Minibinder mutations against an AhpC/TSA family antioxidant protein

The target is an antioxidant protein of the AhpC/TSA family from Prevotellaceae, or possibly one domain of it.

Target sequence: MTSCLGKLEENAKVTDIVSVGQRLPEFAVTTSDGHLVSSGNLRGRASVIVLFSTQCKDCQRALPALQNVYNKYKARVTFVCISRAQSGNDVAAYWQAQGLDMPYSAQTDRSVYALFATAGIPRVYVADNNGIVRAIYVEKVNSDTLCRTLDGLIADDSI

Starting binder sequence: NDYFDAILQKTHNMLFAARERGWIDEEELERALQRVEALFRRQQGASDAEQNRAAEALLEEAAREVERLRRQRQQ

Co-folded model of the target and the binder:
Amino acid sequence: MTSCLGKLEENAKVTDIVSVGQRLPEFAVTTSDGHLVSSGNLRGRASVIVLFSTQCKDCQRALPALQNVYNKYKARVTFVCISRAQSGNDVAAYWQAQGLDMPYSAQTDRSVYALFATAGIPRVYVADNNGIVRAIYVEKVNSDTLCRTLDGLIADDSI
Amino acid sequence: NDYFDAILQKTHNMLFAARERGWIDEEELERALQRVEALFRRQQGASDAEQNRAAEALLEEAAREVERLRRQRQQ
Repeated sequence: MTSCLGKLEENAKVTDIVSVGQRLPEFAVTTSDGHLVSSGNLRGRASVIVLFSTQCKDCQRALPALQNVYNKYKARVTFVCISRAQSGNDVAAYWQAQGLDMPYSAQTDRSVYALFATAGIPRVYVADNNGIVRAIYVEKVNSDTLCRTLDGLIADDSI
Repeated sequence: NDYFDAILQKTHNMLFAARERGWIDEEELERALQRVEALFRRQQGASDAEQNRAAEALLEEAAREVERLRRQRQQ
């Protein structure tokens, strides 16, 4: 009875907790490269926050593309990948098998993910140097579009 | 070490929940997060057992400090 289209539109509207124009939610994680990454210490530079699971086919497509973006922008833009309910052993194995080296934090529950959304991965949040979300990409992540967004933020970061 | 990481993340989550409720202020939160980071860095070469004990001790200590601050604000 309920149409699939109606459900998808309602889920898309309900699934976003954080919207473009809002400040990043407050969070902290420790990452594979030995650092604390927090909403507070992401300020000062543009940032890309990736919410993912290596068991998701859309994420399997997105993560290698995101690695290429990371390689190009890592000197100027902070990246952090945060798993949704996935162990560190599983994420580490996937990173090694796929040759990824983006910083990641393996979260074994949904508590950090749930600050951003109720459903849908991958989720890529792009924040400016003040921690304001400027772009959100869900499920389908276009690397050219992401790069153009980052280029705009880097140019605006002339101050 | 998933257990070590999970306890550190539980500590982060508890600290932000306390901040949200007004039990600790921003300065207290920042100091506590810095303690978590310092422990994480100190423990990167340690055994699992040492890491786990250190993380458990940190969480217990942080929870007691938050409770102490909460009680002070309610009196």

Every structure and change in binding described here is a computed prediction, not a measurement.

1. Q: Would you expect F16R to loosen this binder's hold on the target? A: Yes, the predicted hold loosens. In the starting design, F16 on the binder's first helix lies against target E26, F27 and A28. The mutant cannot be placed reliably, so its contacts are unknown, but a flexible, charged arginine may be a poor substitute for a flat ring.

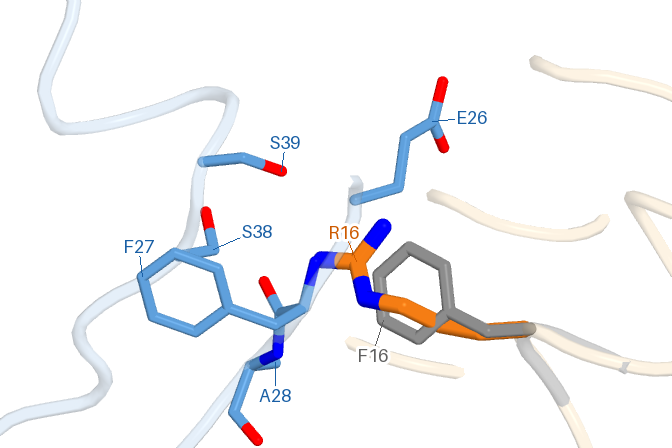
F16R overlaid on the earlier pose, with the old side chain gray, the new one orange, and target E26, F27, A28, S38 and S39 blue. These views use one predicted model apiece and draw its polar contacts as dashes; the description keeps to bonds found in a majority of the models.

2. Q: Does F16W strengthen binding to the target? A: No, predicted binding gets weaker. Tryptophan keeps an aromatic ring at the position facing target E26, F27 and A28, yet no dependable bound structure emerges. Its larger ring may not fit where phenylalanine does, and F16 stays.

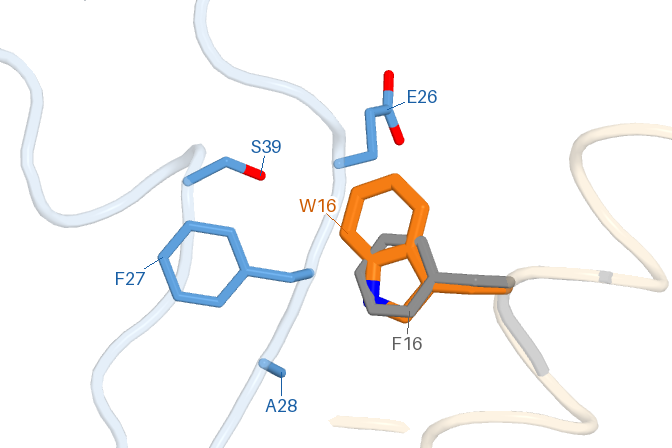
F16W overlaid on the earlier pose, beside target E26, F27, A28 and S39.

3. Q: Say we put F40L into the binder. Gain, loss, or no real change in binding? A: A predicted loss. F40, on the binder's second helix, rests against target T30 and G34. How the mutant sits is uncertain, though the smaller leucine plausibly covers less of this surface. The starting design remains the best so far.

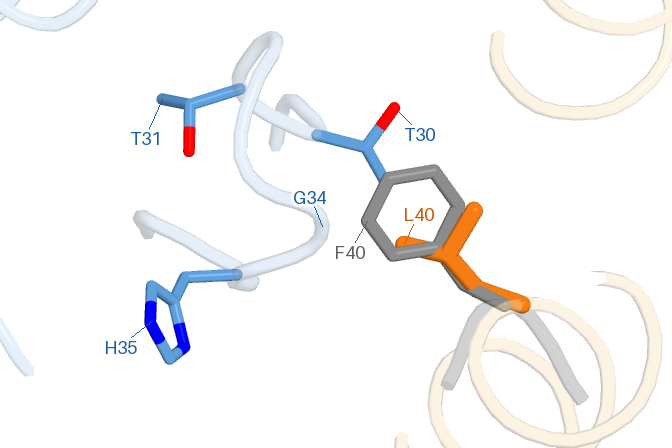
F40L with target T30, T31, G34 and H35.

4. Q: How would you summarise the effect of E20R on binding? A: Greatly enhanced binding is predicted. Binder E20, on the first helix, has no lasting contact with the target, and R20 only grazes target E26. So light a touch hardly explains the size of the gain, but replacing a negative charge with a positive one near that glutamate probably helps. E20R is carried forward.

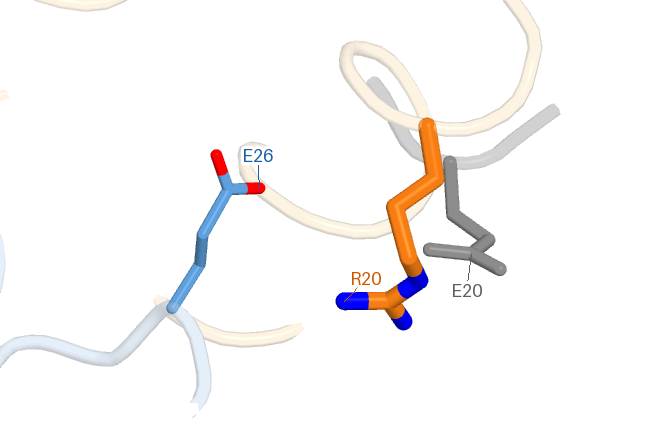
E20R with target E26.

5. Q: Would you rate R41S as positive, negative, or null for affinity? A: Strongly negative, by prediction. R41 on the binder's second helix hydrogen-bonds to target H35 in the starting design, but in the best design so far it merely brushes target G34. Serine makes no persistent contact. That small difference does not account for so large a drop. R41 stays.

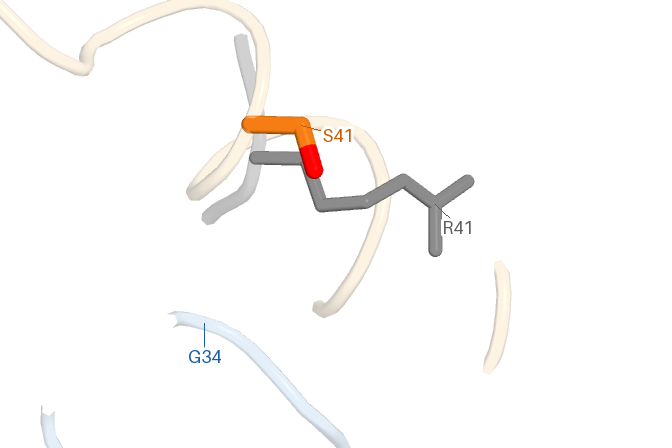
R41S with target G34.

6. Q: Which direction does affinity move with Q9N? A: Computed affinity moves sharply downward. Q9 on the binder's first helix hydrogen-bonds to the target's A28 backbone and to Q107, while nestling against Q107 and V112. The mutant has no trustworthy placement. Asparagine offers the same amide on a shorter side chain, which suggests that reach matters here.

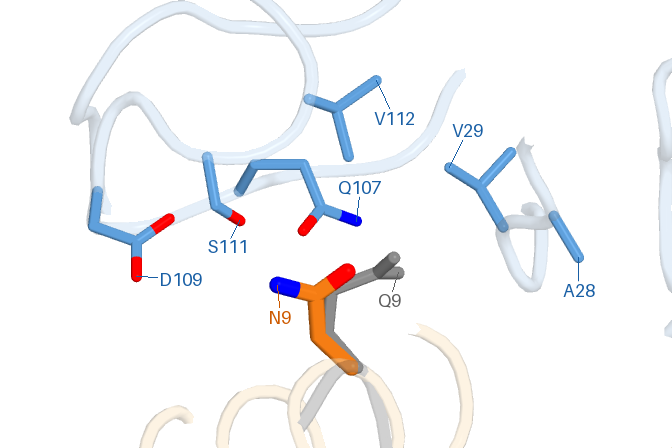
Q9N overlaid on the earlier pose, among target A28, V29, Q107, D109, S111 and V112.

7. Q: With R20 now in the binder, would you expect F16R to loosen its hold? A: Yes, the modelled hold loosens greatly. Before the mutation, F16 still covers target E26, F27 and A28; afterwards, the binder's position is again unclear. The added arginine at 20 apparently does not make the ring dispensable.

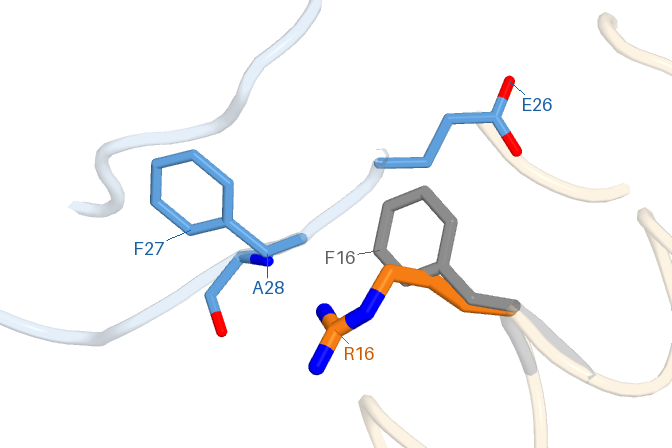
F16R overlaid on the earlier pose, beside target E26, F27 and A28.

8. Q: Does R19K strengthen binding to the target? A: Yes, it strengthens predicted binding. R19 on the binder's first helix has no consistent partner, whereas K19 forms a salt bridge with target E26. Both side chains are positive, so the benefit probably lies in how lysine places its charge. The binder's own E26, on the second helix, now also sits near target E26, a possible source of repulsion. R19K is kept alongside E20R.

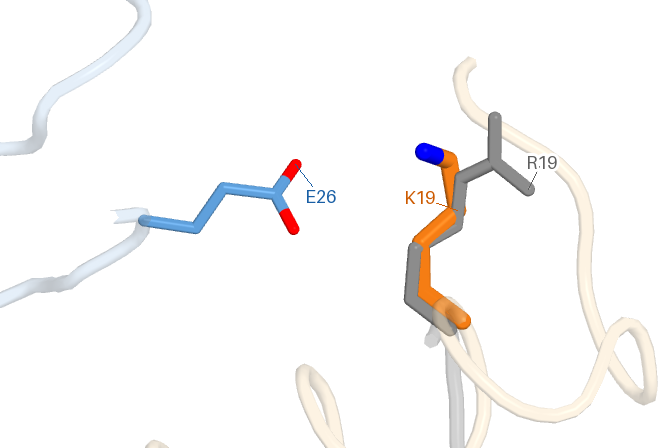
R19K with target E26.

9. Q: Say we introduce K19H. Gain, loss, or no real change in binding? A: A large predicted loss. The salt bridge to target E26 gives way to a faint contact, as might be expected of a shorter, mostly uncharged side chain. The close approach between binder E26 and target E26 also disappears, but any relief seems too small to compensate. K19 stays.

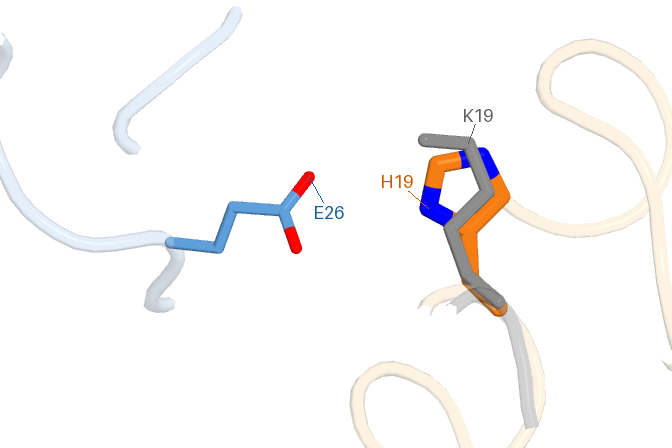
K19H with target E26.

10. Q: In brief, what does H12I do to binding? A: Modelled binding is greatly enhanced. H12 on the binder's first helix hydrogen-bonds to the target's A28 backbone and touches A28, V29 and L36. Isoleucine keeps only the packing against A28, while binder V36 gains contact with target L36. An aliphatic side chain may suit this nonpolar patch and let the second helix settle against it. H12I joins the best design so far.

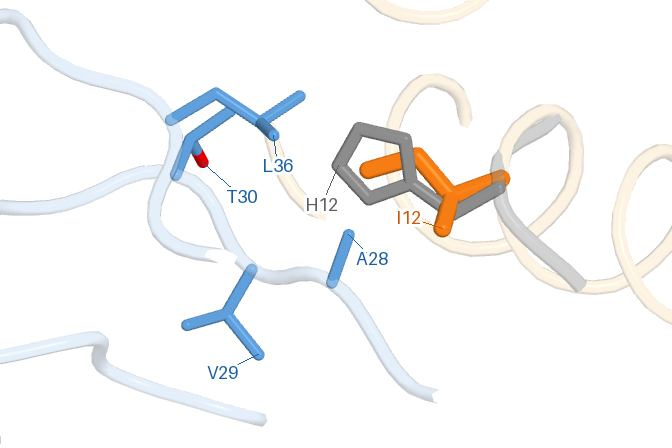
H12I with target A28, V29, T30 and L36.

11. Q: Is F16Y positive, negative, or null for affinity? A: Most likely null, according to the prediction. Tyrosine preserves the ring's contacts with target E26, F27 and A28 and adds a hydrogen bond to the F27 backbone. That bond may only repay the cost of taking the hydroxyl out of water. F16 is retained.

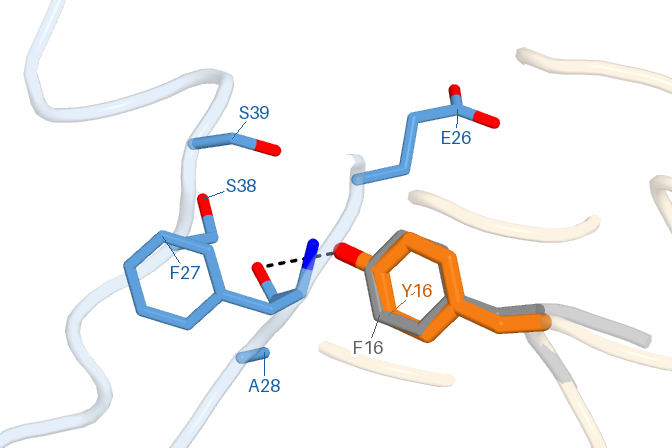
F16Y with target E26, F27, A28, S38 and S39.

12. Q: Which way does affinity move with A6V? A: Predicted affinity stays about where it is. A6 on the binder's first helix just reaches T108 in a target loop, and valine rests against it more fully. Extra contact at this spot appears to be worth little, and the mutation is not carried forward.

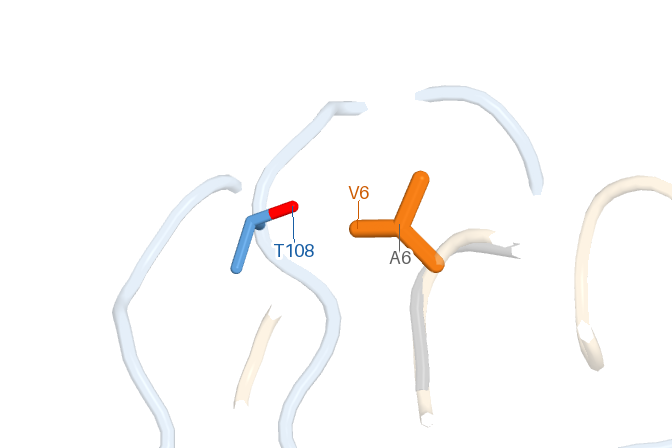
A6V with target T108.

13. Q: Would you expect V36Y to loosen the binder's hold? A: Yes, the computed hold is much looser. V36 on the binder's second helix sits against target L36, while tyrosine finds no stable contact with the target. The bulky ring probably cannot use the space that suits a compact valine.

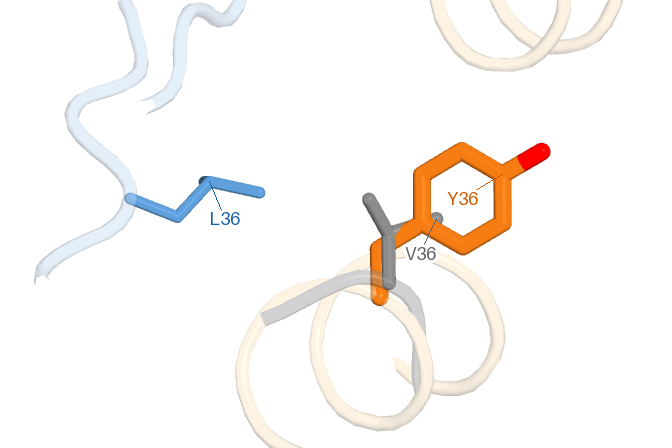
V36Y with target L36.

14. Q: Does I12Y strengthen binding? A: No, predicted binding gets much weaker. Where isoleucine touches only target A28, tyrosine also reaches V29 and L36 and hydrogen-bonds to T30. However, binder V36 loses target L36, and binder F40 loses target T31. The ring seems to win its own contacts at the expense of the second helix.

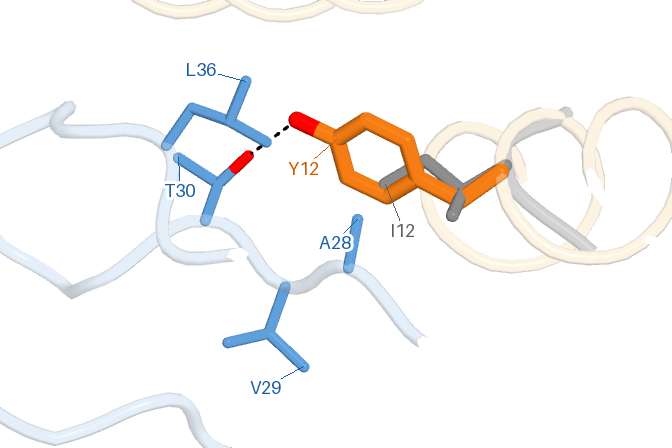
I12Y with target A28, V29, T30 and L36.

15. Q: Say we build L8K into the binder. Gain, loss, or no real change? A: A large loss in modelled binding. L8 on the first helix only skims target T30, whereas lysine lies against it and forms a hydrogen bond. Meanwhile, binder V36 parts from target L36, and binder F40 from target T30 and T31. The new polar contact probably displaces more valuable packing.

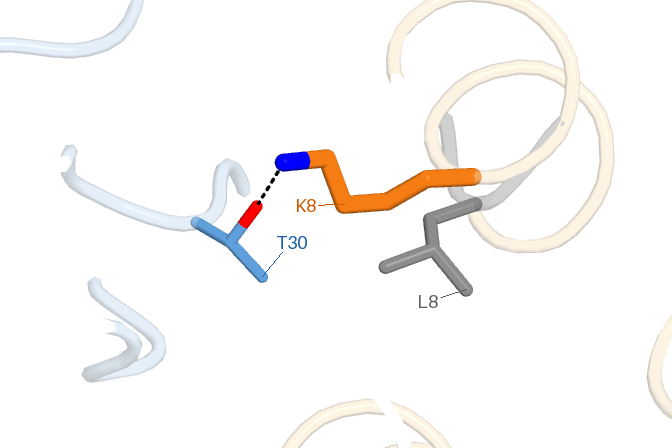
L8K with target T30.

16. Q: How would you sum up the consequence of I12L? A: Predicted binding is essentially unaltered. Leucine keeps the contact with target A28 and adds V29 and L36, with nothing lost elsewhere. Either aliphatic side chain seems to suit this position, and touching more of the target brings no clear advantage. I12 stays.

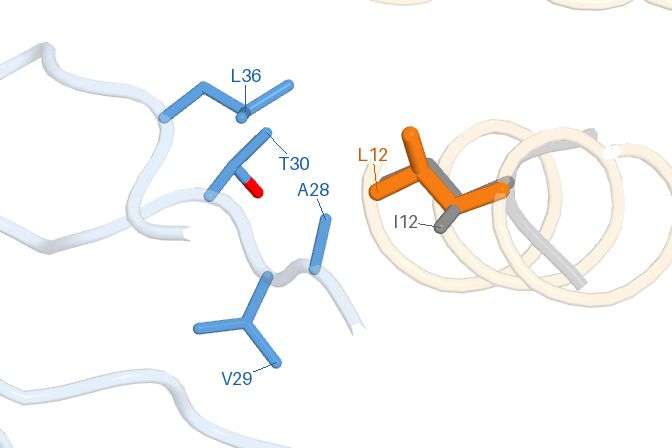
I12L with target A28, V29, T30 and L36.

17. Q: Would you rate I12R as positive, negative, or null for affinity? A: It is predicted to be strongly negative. Arginine still touches target A28, and both it and binder E37 gain hydrogen bonds to target T30. But E37 loses its bond to the target's L36 backbone, binder V36 leaves L36, and binder F40 leaves target T31. As with tyrosine, a long side chain with a polar tip appears to unseat the second helix.

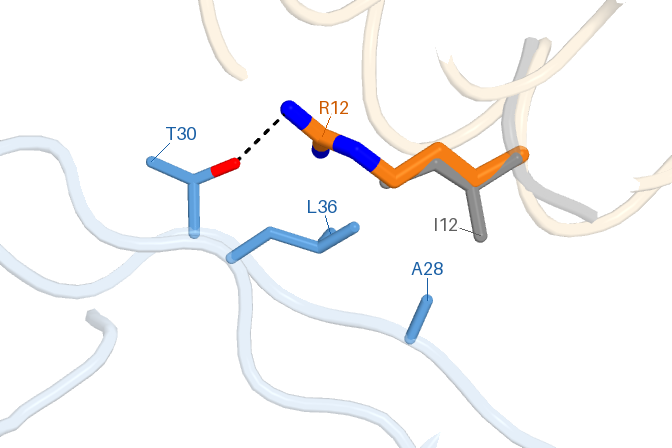
I12R with target A28, T30 and L36.

18. Q: With I12, K19 and R20 in the binder, which direction does affinity move with F16R? A: Expected affinity falls steeply. R16 keeps contact with target E26 and F27 and forms a salt bridge with E26, but no longer touches A28. Binder K19 loses its own bridge to that glutamate, and binder N13 loses its hydrogen bond to target S111. Although binder E26 is no longer close to target E26, the mutant seems mainly to trade one salt bridge for another while giving up the ring.

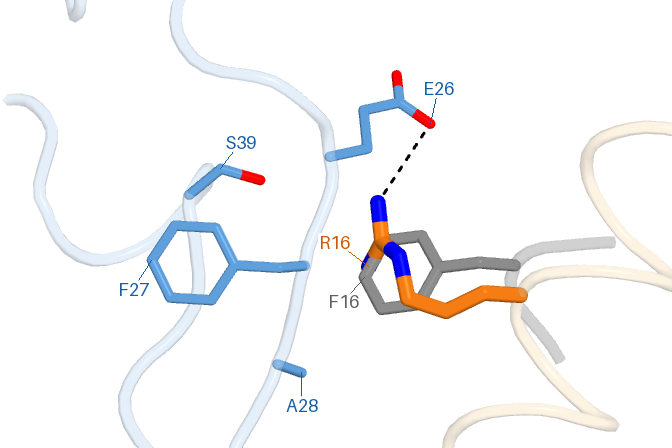
F16R with target E26, F27, A28 and S39.

The best design overall is H12I+R19K+E20R, which is predicted to bind far better than the starting design and has a confidently modelled interface.

Final binder sequence: NDYFDAILQKTINMLFAAKRRGWIDEEELERALQRVEALFRRQQGASDAEQNRAAEALLEEAAREVERLRRQRQQ

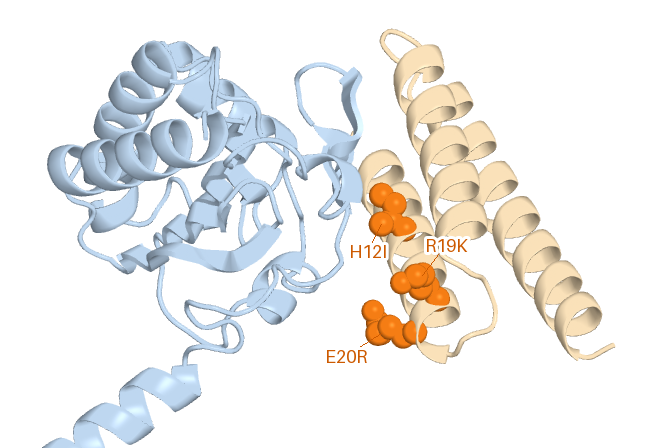
The whole final complex, with the target pale blue, the binder pale orange, and the side chains of H12I+R19K+E20R as orange spheres.

Against this target, the predictions favor a first helix that fits closely along the stretch from target E26 to A28. That means the reach of glutamine at binder position 9, an aliphatic isoleucine or leucine at 12, and a phenylalanine or tyrosine ring at 16. They also favor positive charge near target E26, with lysine at binder position 19 and arginine at 20.

On the second helix, they favor compact V36 against target L36, aromatic F40 over target T30, T31, G34 and H35, and arginine at 41, although contacts leave that last preference unexplained. Binder D2, N13, L33 and E37 also contribute contacts, but no mutant tests what those positions need.

The predictions disfavor shorter side chains at binder positions 9, 40 and 41, arginine or tryptophan at 16, histidine at 19, and tyrosine at 36. They also argue against reaching for target T30 with lysine at 8, or with tyrosine or arginine at 12: each gains a hydrogen bond there while the second helix loses packing, and each is predicted to bind far less well.